The target is a peptidase inhibitor I78 family protein from Bdelloidea, or possibly one domain of it. The site in question combines one face of a helix, the strand that follows it, and a few loop residues at the edges.

Target sequence: MFSLAWMANQQTSFPELVGRNTQEAALYITAQGLTPVVVRPDQPVTLDYRTDRVRIVTDPSGNHVIQAPTVG

The binder was a nanobody (VHH) that started as: QVQLVESGGGMVQPGGSLRLSCAASGFTFSSYTMSWVRRAPGKGPEWVSDINPGGSHAYYADSVKGRFTISRDNAKNTLYLQMNSLKPEDTALYYCVKNTIEYGVLTFSWGQGTQVTVSS

Modelled complex:
Amino acid sequence: MFSLAWMANQQTSFPELVGRNTQEAALYITAQGLTPVVVRPDQPVTLDYRTDRVRIVTDPSGNHVIQAPTVG
Amino acid sequence: QVQLVESGGGMVQPGGSLRLSCAASGFTFSSYTMSWVRRAPGKGPEWVSDINPGGSHAYYADSVKGRFTISRDNAKNTLYLQMNSLKPEDTALYYCVKNTIEYGVLTFSWGQGTQVTVSS
Repeated sequence: MFSLAWMANQQTSFPELVGRNTQEAALYITAQGLTPVVVRPDQPVTLDYRTDRVRIVTDPSGNHVIQAPTVG
Repeated sequence: QVQLVESGGGMVQPGGSLRLSCAASGFTFSSYTMSWVRRAPGKGPEWVSDINPGGSHAYYADSVKGRFTISRDNAKNTLYLQMNSLKPEDTALYYCVKNTIEYGVLTFSWGQGTQVTVSS
């Protein structure tokens, strides 16, 4: 019988990354087995939901994370 | 056929210095952000530093700021990491990494790594 606890343990929000360098954050997300996608604050994004994608919203220059990245 | 070949690792006493080099080929080196990433035994990868394509802006993990200096020579297609005041916790396999962003997706191309061991 599979334990549902392991299916629920994937981290889906990354508040610890706010304020960090964008490349550092992307490496951290990649190490979790997820796909980092860099997004600027005014950039349009698709409305789909992906379980493996983490959008990293950065400052306008693309250097620092400005809000908690989340799976979606 | 991106190729990244690190060198300059070795054993050094605490407080010592090493200079790592990474020879890059198979892509336009001067067009990409480059990074150093390290992996200690039994740990996941840890971002150390990155440098923009032109070499004018460098960023460092807090654990290495003031001790390590990233640089690049775009004429020689070479990335460097000058490591000073080395500590035992700096012991790791150090990778040269090419950062690629395509349509927002950030991906990493890795070298083979060069071992740095800091031990008394």

All structures here were modeled and nothing was measured, so read every effect on binding as a prediction. Numbering runs sequentially along each chain, with no antibody scheme.

At the start, the binder's framework residues V37, P45 and W110 gathered around target L27 on the helix, joined by F108 from CDR3. Binder W47 lay against target N21 and E24, while binder D50 and N99 met target Q23. CDR3 also ran along the target strand, with backbone hydrogen bonds from binder G104 to target V38 and from binder L106 to target P36.

The first step was Y59F in CDR2, where the tyrosine only grazed target N21 and N63. The change was predicted to improve binding and became the running best. F59 rested on target N63, and elsewhere binder T33 gained contact with target Q23 and binder D50 a hydrogen bond to target N21. Removing the hydroxyl may have let the ring and its neighbors settle closer.

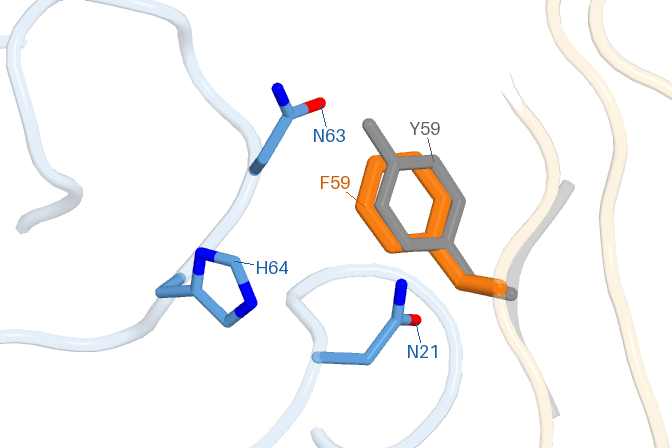
Y59F is shown with the old side chain in gray, the new one in orange, and target N21, N63 and H64 in blue. These views use one predicted model apiece and draw its polar contacts as dashes; a bond that most other predictions lack is treated as absent in the text.

With F59 in place, the next change was G104F in CDR3, at the glycine whose backbone paired with target V38. Computed binding went down sharply. The model could not place the binder with confidence, so there were no new contacts to read. A large ring may be hard to fit where two backbones run so close.

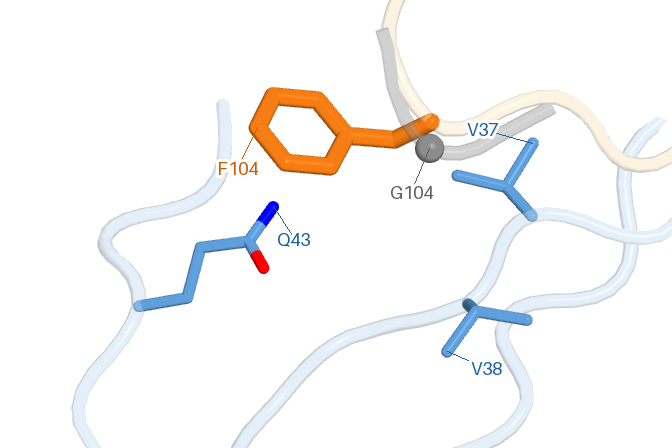
G104F is shown beside target V37, V38 and Q43.

G104W put tryptophan at the same backbone pairing with target V38. It scored far below the running best. No reliable pose emerged, and the still larger indole plausibly had the same trouble fitting.

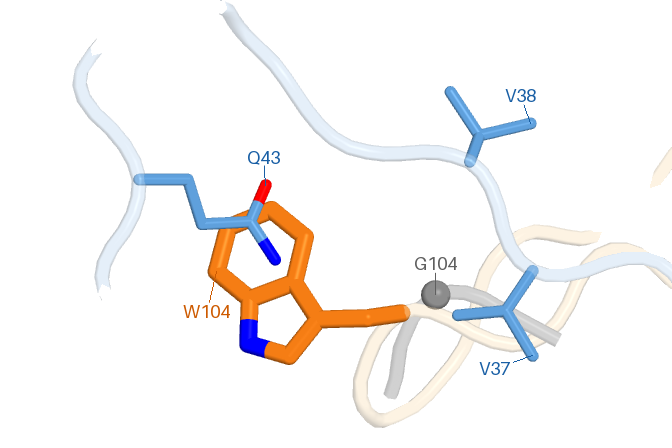
G104W is shown with target V37, V38 and Q43.

F108Y added a hydroxyl to the CDR3 ring that lay across target A26, L27 and T30. By the model, this variant was much less likely to bind. Its placement was uncertain, but that helix patch is largely nonpolar, and burying a hydroxyl there without a partner could be costly.

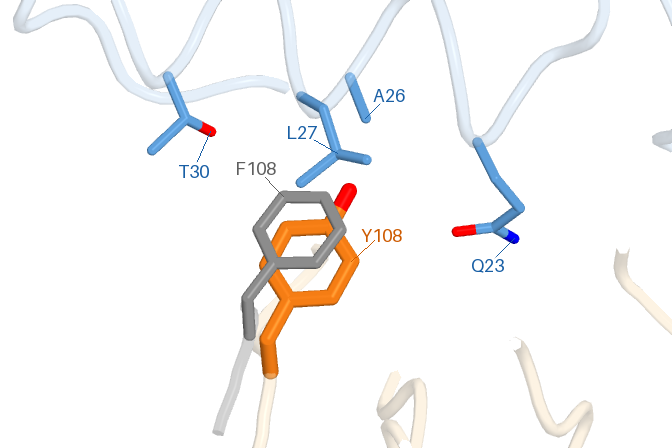
F108Y is drawn against target Q23, A26, L27 and T30.

In CDR1, T33E replaced a threonine that leaned on target Q23. The change was computed to be unfavorable. E33 still touched Q23 and now hydrogen-bonded to it, but binder N99 lost both its hydrogen bond and its packing there, and binder F108 lost contact with target T30. The glutamate seems to have displaced an existing partner, so the new bond came at a price.

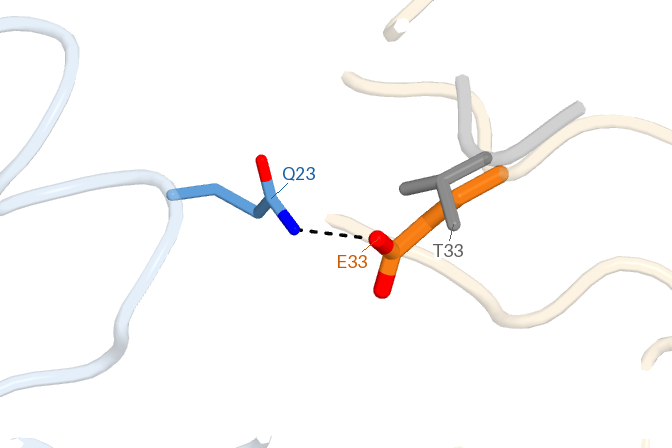
T33E appears next to target Q23.

L106Y changed the CDR3 leucine that sat between target A26 and V38 while its backbone bonded to target P36. It scored below the running best. The tyrosine kept those interactions, added packing against target T22, Q23 and P36, and hydrogen-bonded to Q23. However, binder T33 and N99 no longer packed against Q23, and binder D50 lost its bond to target N21. The larger residue probably gained its contacts at its neighbors' expense.

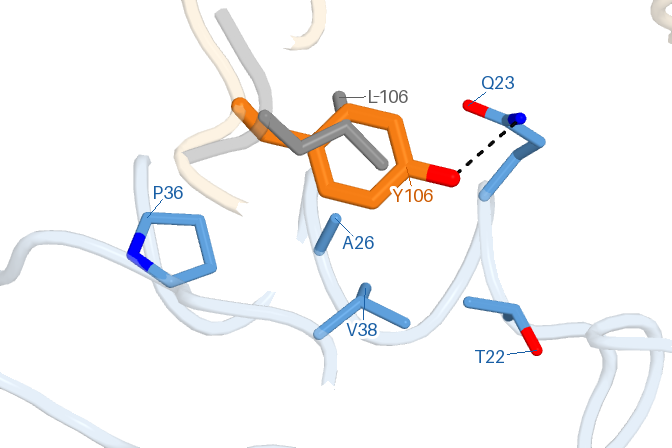
L106Y is shown among target T22, Q23, A26, P36 and V38.

G104T placed a small polar side chain on the glycine paired with target V38. It was predicted to impair binding severely, and the model found no dependable arrangement. Threonine branches at its beta carbon, which may crowd the pairing or disfavor the loop's backbone shape.

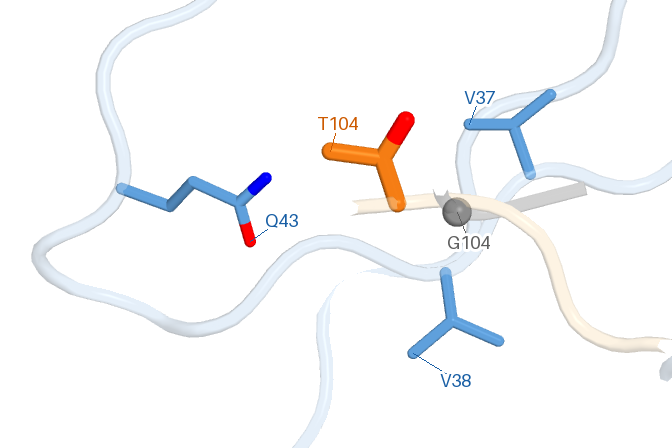
G104T is drawn near target V37, V38 and Q43.

G104I offered an aliphatic side chain at that same position opposite target V38. Computed binding fell steeply. There was no trustworthy pose to inspect, but isoleucine shares threonine's beta branch, which suggests a problem of shape.

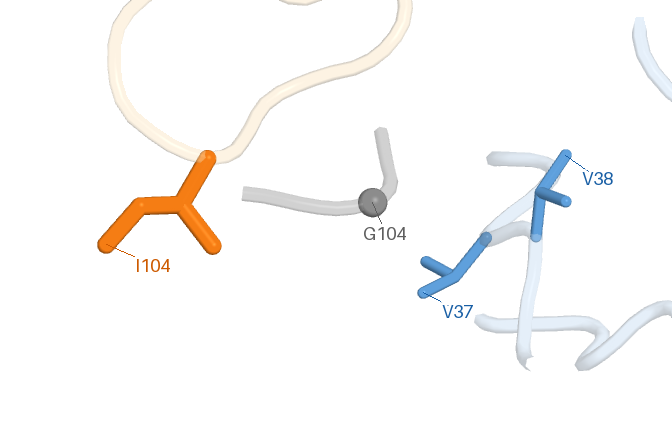
G104I is laid onto the earlier design's pose, with target V37 and V38.

F108D exchanged the ring covering target A26, L27 and T30 for a short acid. This was computed to be strongly unfavorable, with no well-defined complex. Aspartate would presumably give up the nonpolar packing and bring a charge to a surface poorly suited to it.

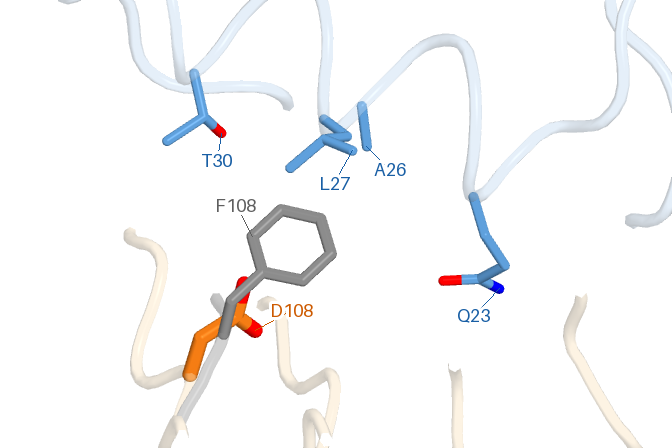
F108D is overlaid on the earlier design's pose, with target Q23, A26, L27 and T30.

F108W put a larger aromatic in place of the phenylalanine on that same helix patch. The variant scored far below the running best and could not be placed reliably. The space between the helix and the binder's framework may be too tight for an indole.

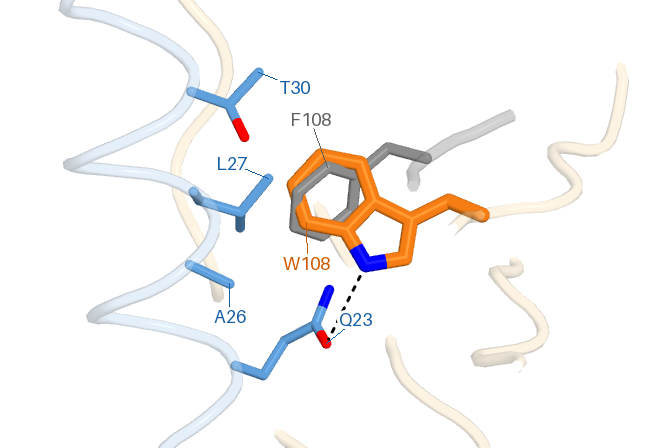
F108W appears with target Q23, A26, L27 and T30.

G104P introduced proline where the glycine backbone bonded to target V38. By the model, binding became far less likely, and the pose was unresolved. Proline has no backbone NH and restricts the chain's angles, either of which could upset strand pairing.

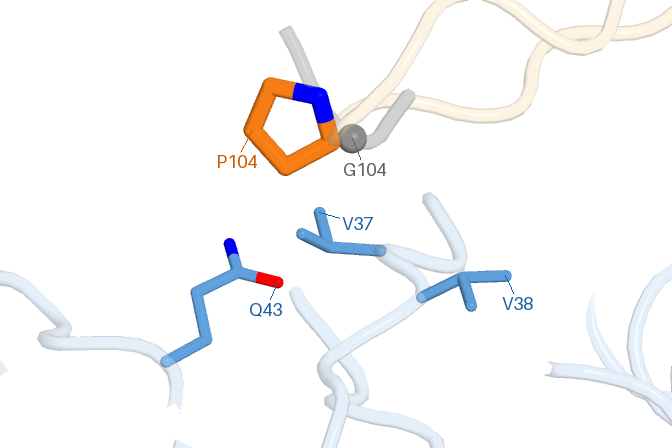
G104P is shown alongside target V37, V38 and Q43.

L106Q swapped the leucine touching target A26 and V38 for an amide of similar size. Computed binding dropped a long way. No convincing complex was predicted, though a polar group would likely be a poor match for those nonpolar side chains.

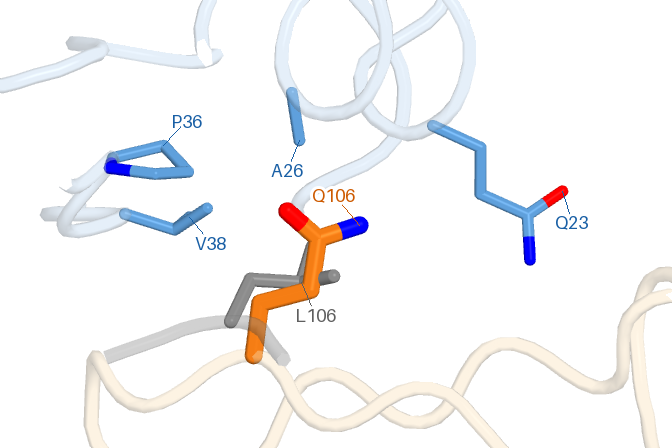
L106Q is drawn with target Q23, A26, P36 and V38.

F108M replaced the ring on target A26, L27 and T30 with a flexible nonpolar chain. It was predicted to impair binding greatly, leaving the binder's position in doubt. Hydrophobicity alone was apparently not enough, and the variants at this position together pointed to a need for phenylalanine's particular size and flat, nonpolar face.

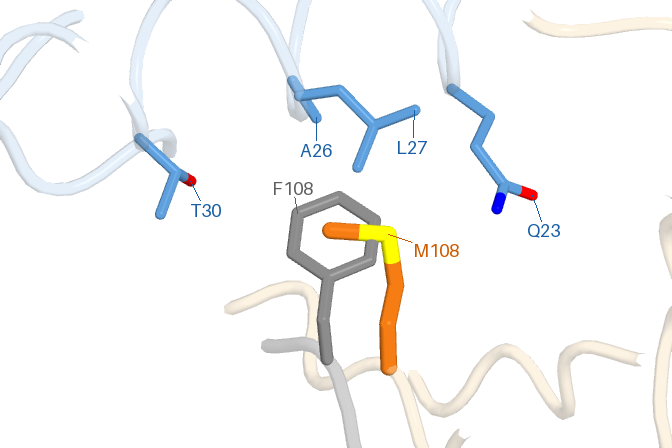
F108M is shown facing target Q23, A26, L27 and T30.

V105I lengthened a CDR3 valine that, in the running best, only brushed target T35, P36 and V37. Computed binding went down. I105 did make firmer contact with target T35, so the contacts do not explain the decline.

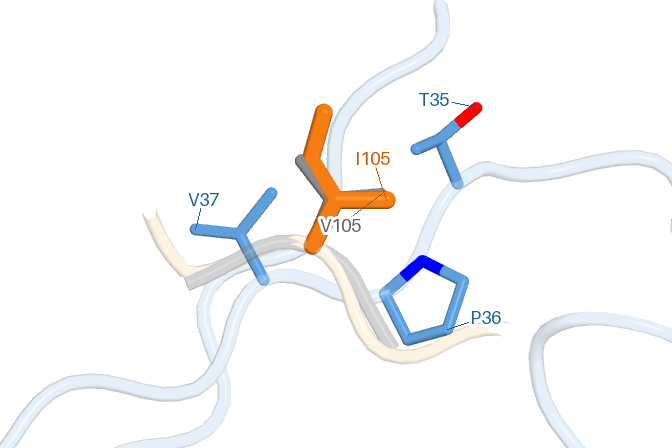
V105I appears beside target T35, P36 and V37.

L106D put a carboxylate where the leucine bridged target A26 and V38. The change was computed to be highly unfavorable and gave no credible pose. As with glutamine, the likely cost was taking a polar group out of water, here with a full charge.

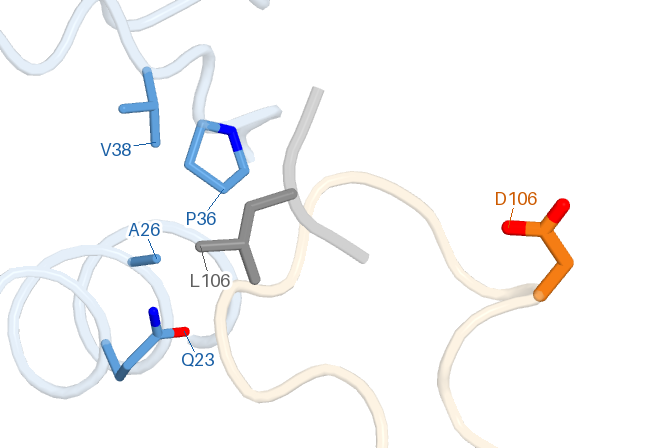
L106D is superimposed on the earlier design's pose, with target Q23, A26, P36 and V38.

V105T traded a methyl for a hydroxyl on the valine lying loosely over target T35, P36 and V37. It scored far below the running best, and the model did not settle on a complex. Such light contacts do not account for so large an effect, though the valine may help hold CDR3 in shape.

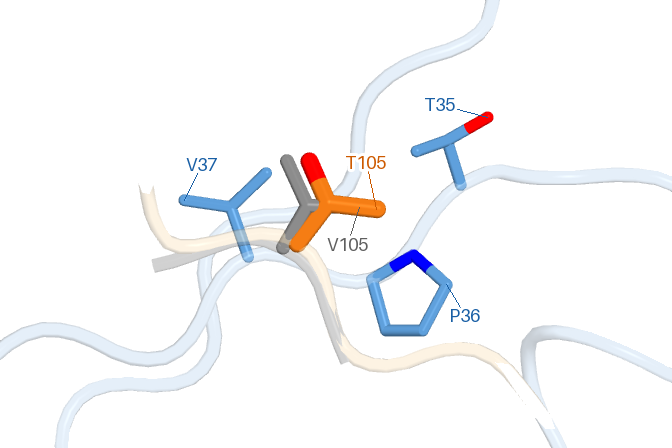
V105T is drawn next to target T35, P36 and V37.

G104N added a short amide to the glycine paired with target V38. Computed binding went up, and this variant, carrying F59 and N104, became the running best. N104 kept the backbone pairing, made a further hydrogen bond to the backbone of target V38, and bonded to target Q43, although binder N99 lost its packing against target Q23. Asparagine has no beta branch and tolerates many of the backbone angles glycine favors, so it may have preserved the loop while reaching polar partners.

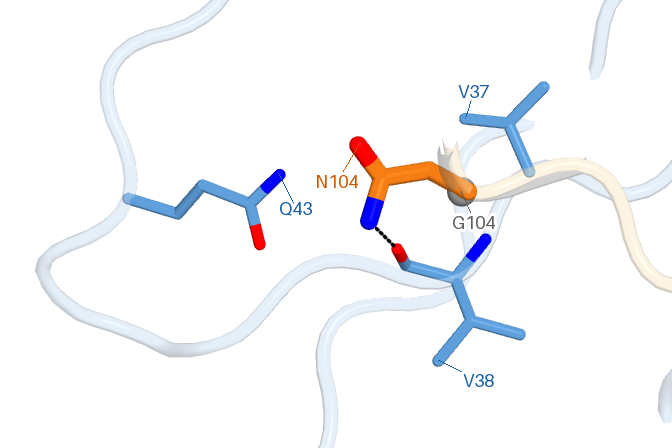
G104N is shown with target V37, V38 and Q43.

On that background, I101L altered a CDR3 isoleucine that had no consistent contact with the target. The variant was more likely to bind, by the model, and was carried forward as the running best. L101 lay against target V38, and binder L106 gained contact with target Q23. Moving the branch one carbon outward probably let the side chain reach the nonpolar valine.

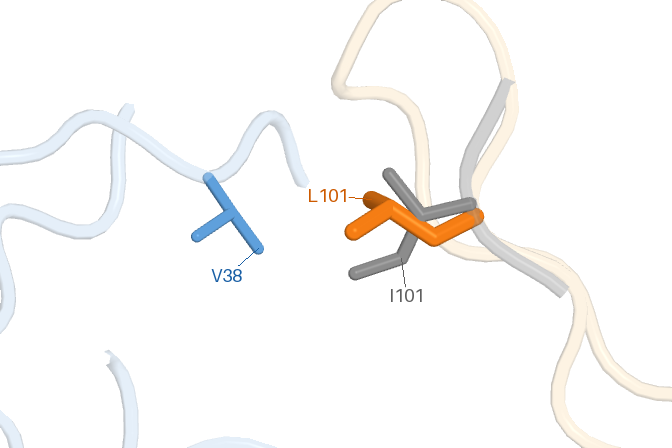
I101L appears beside target V38.

D50N removed the charge from the CDR2 aspartate that hydrogen-bonded to target N21 and rested against target Q23. It scored below the running best, so D50 stayed. N50 made the same contacts, which leaves the result unexplained, although a carboxylate may simply be the better hydrogen-bond acceptor.

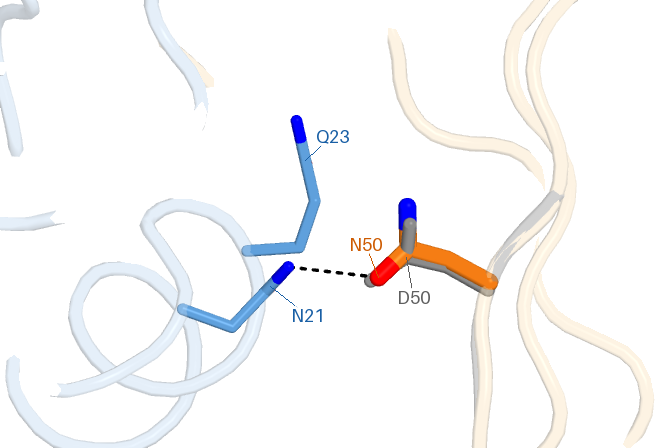
D50N is drawn with target N21 and Q23.

The best design overall combined Y59F, G104N and I101L. It scored far above the start, and its interface was modeled with confidence.

Its sequence was: QVQLVESGGGMVQPGGSLRLSCAASGFTFSSYTMSWVRRAPGKGPEWVSDINPGGSHAFYADSVKGRFTISRDNAKNTLYLQMNSLKPEDTALYYCVKNTLEYNVLTFSWGQGTQVTVSS

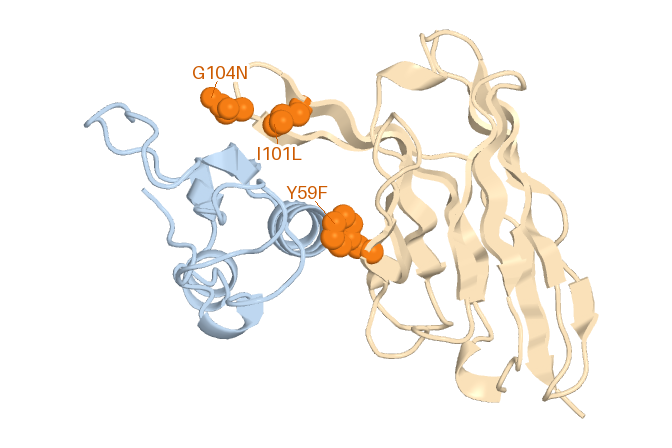
The whole final complex is shown with the target in pale blue, the binder in pale orange, and the side chains that differ from the start as orange spheres.

For this target, the predictions favor a binder that covers the helix with closely fitted nonpolar side chains and pairs its CDR3 backbone with the strand. Binder F108 belongs on target A26, L27 and T30, with binder V37 and W110 also on L27. Leucine suits binder position 106, between helix and strand, and position 101, against target V38. At binder position 104, asparagine is preferred over glycine, with hydrogen bonds to target V38 and Q43, and valine did best at 105. Around target N21 and Q23, the predictions favor keeping binder T33, W47, D50 and N99, with F59 nearby on target N63.

They argue against aromatic, beta-branched or proline residues at binder position 104, against glutamine or aspartate at 106, and against even close substitutes for F108, V105 or D50. They also disfavor longer side chains, such as binder E33 or Y106, that win a hydrogen bond to target Q23 while costing their neighbors existing contacts.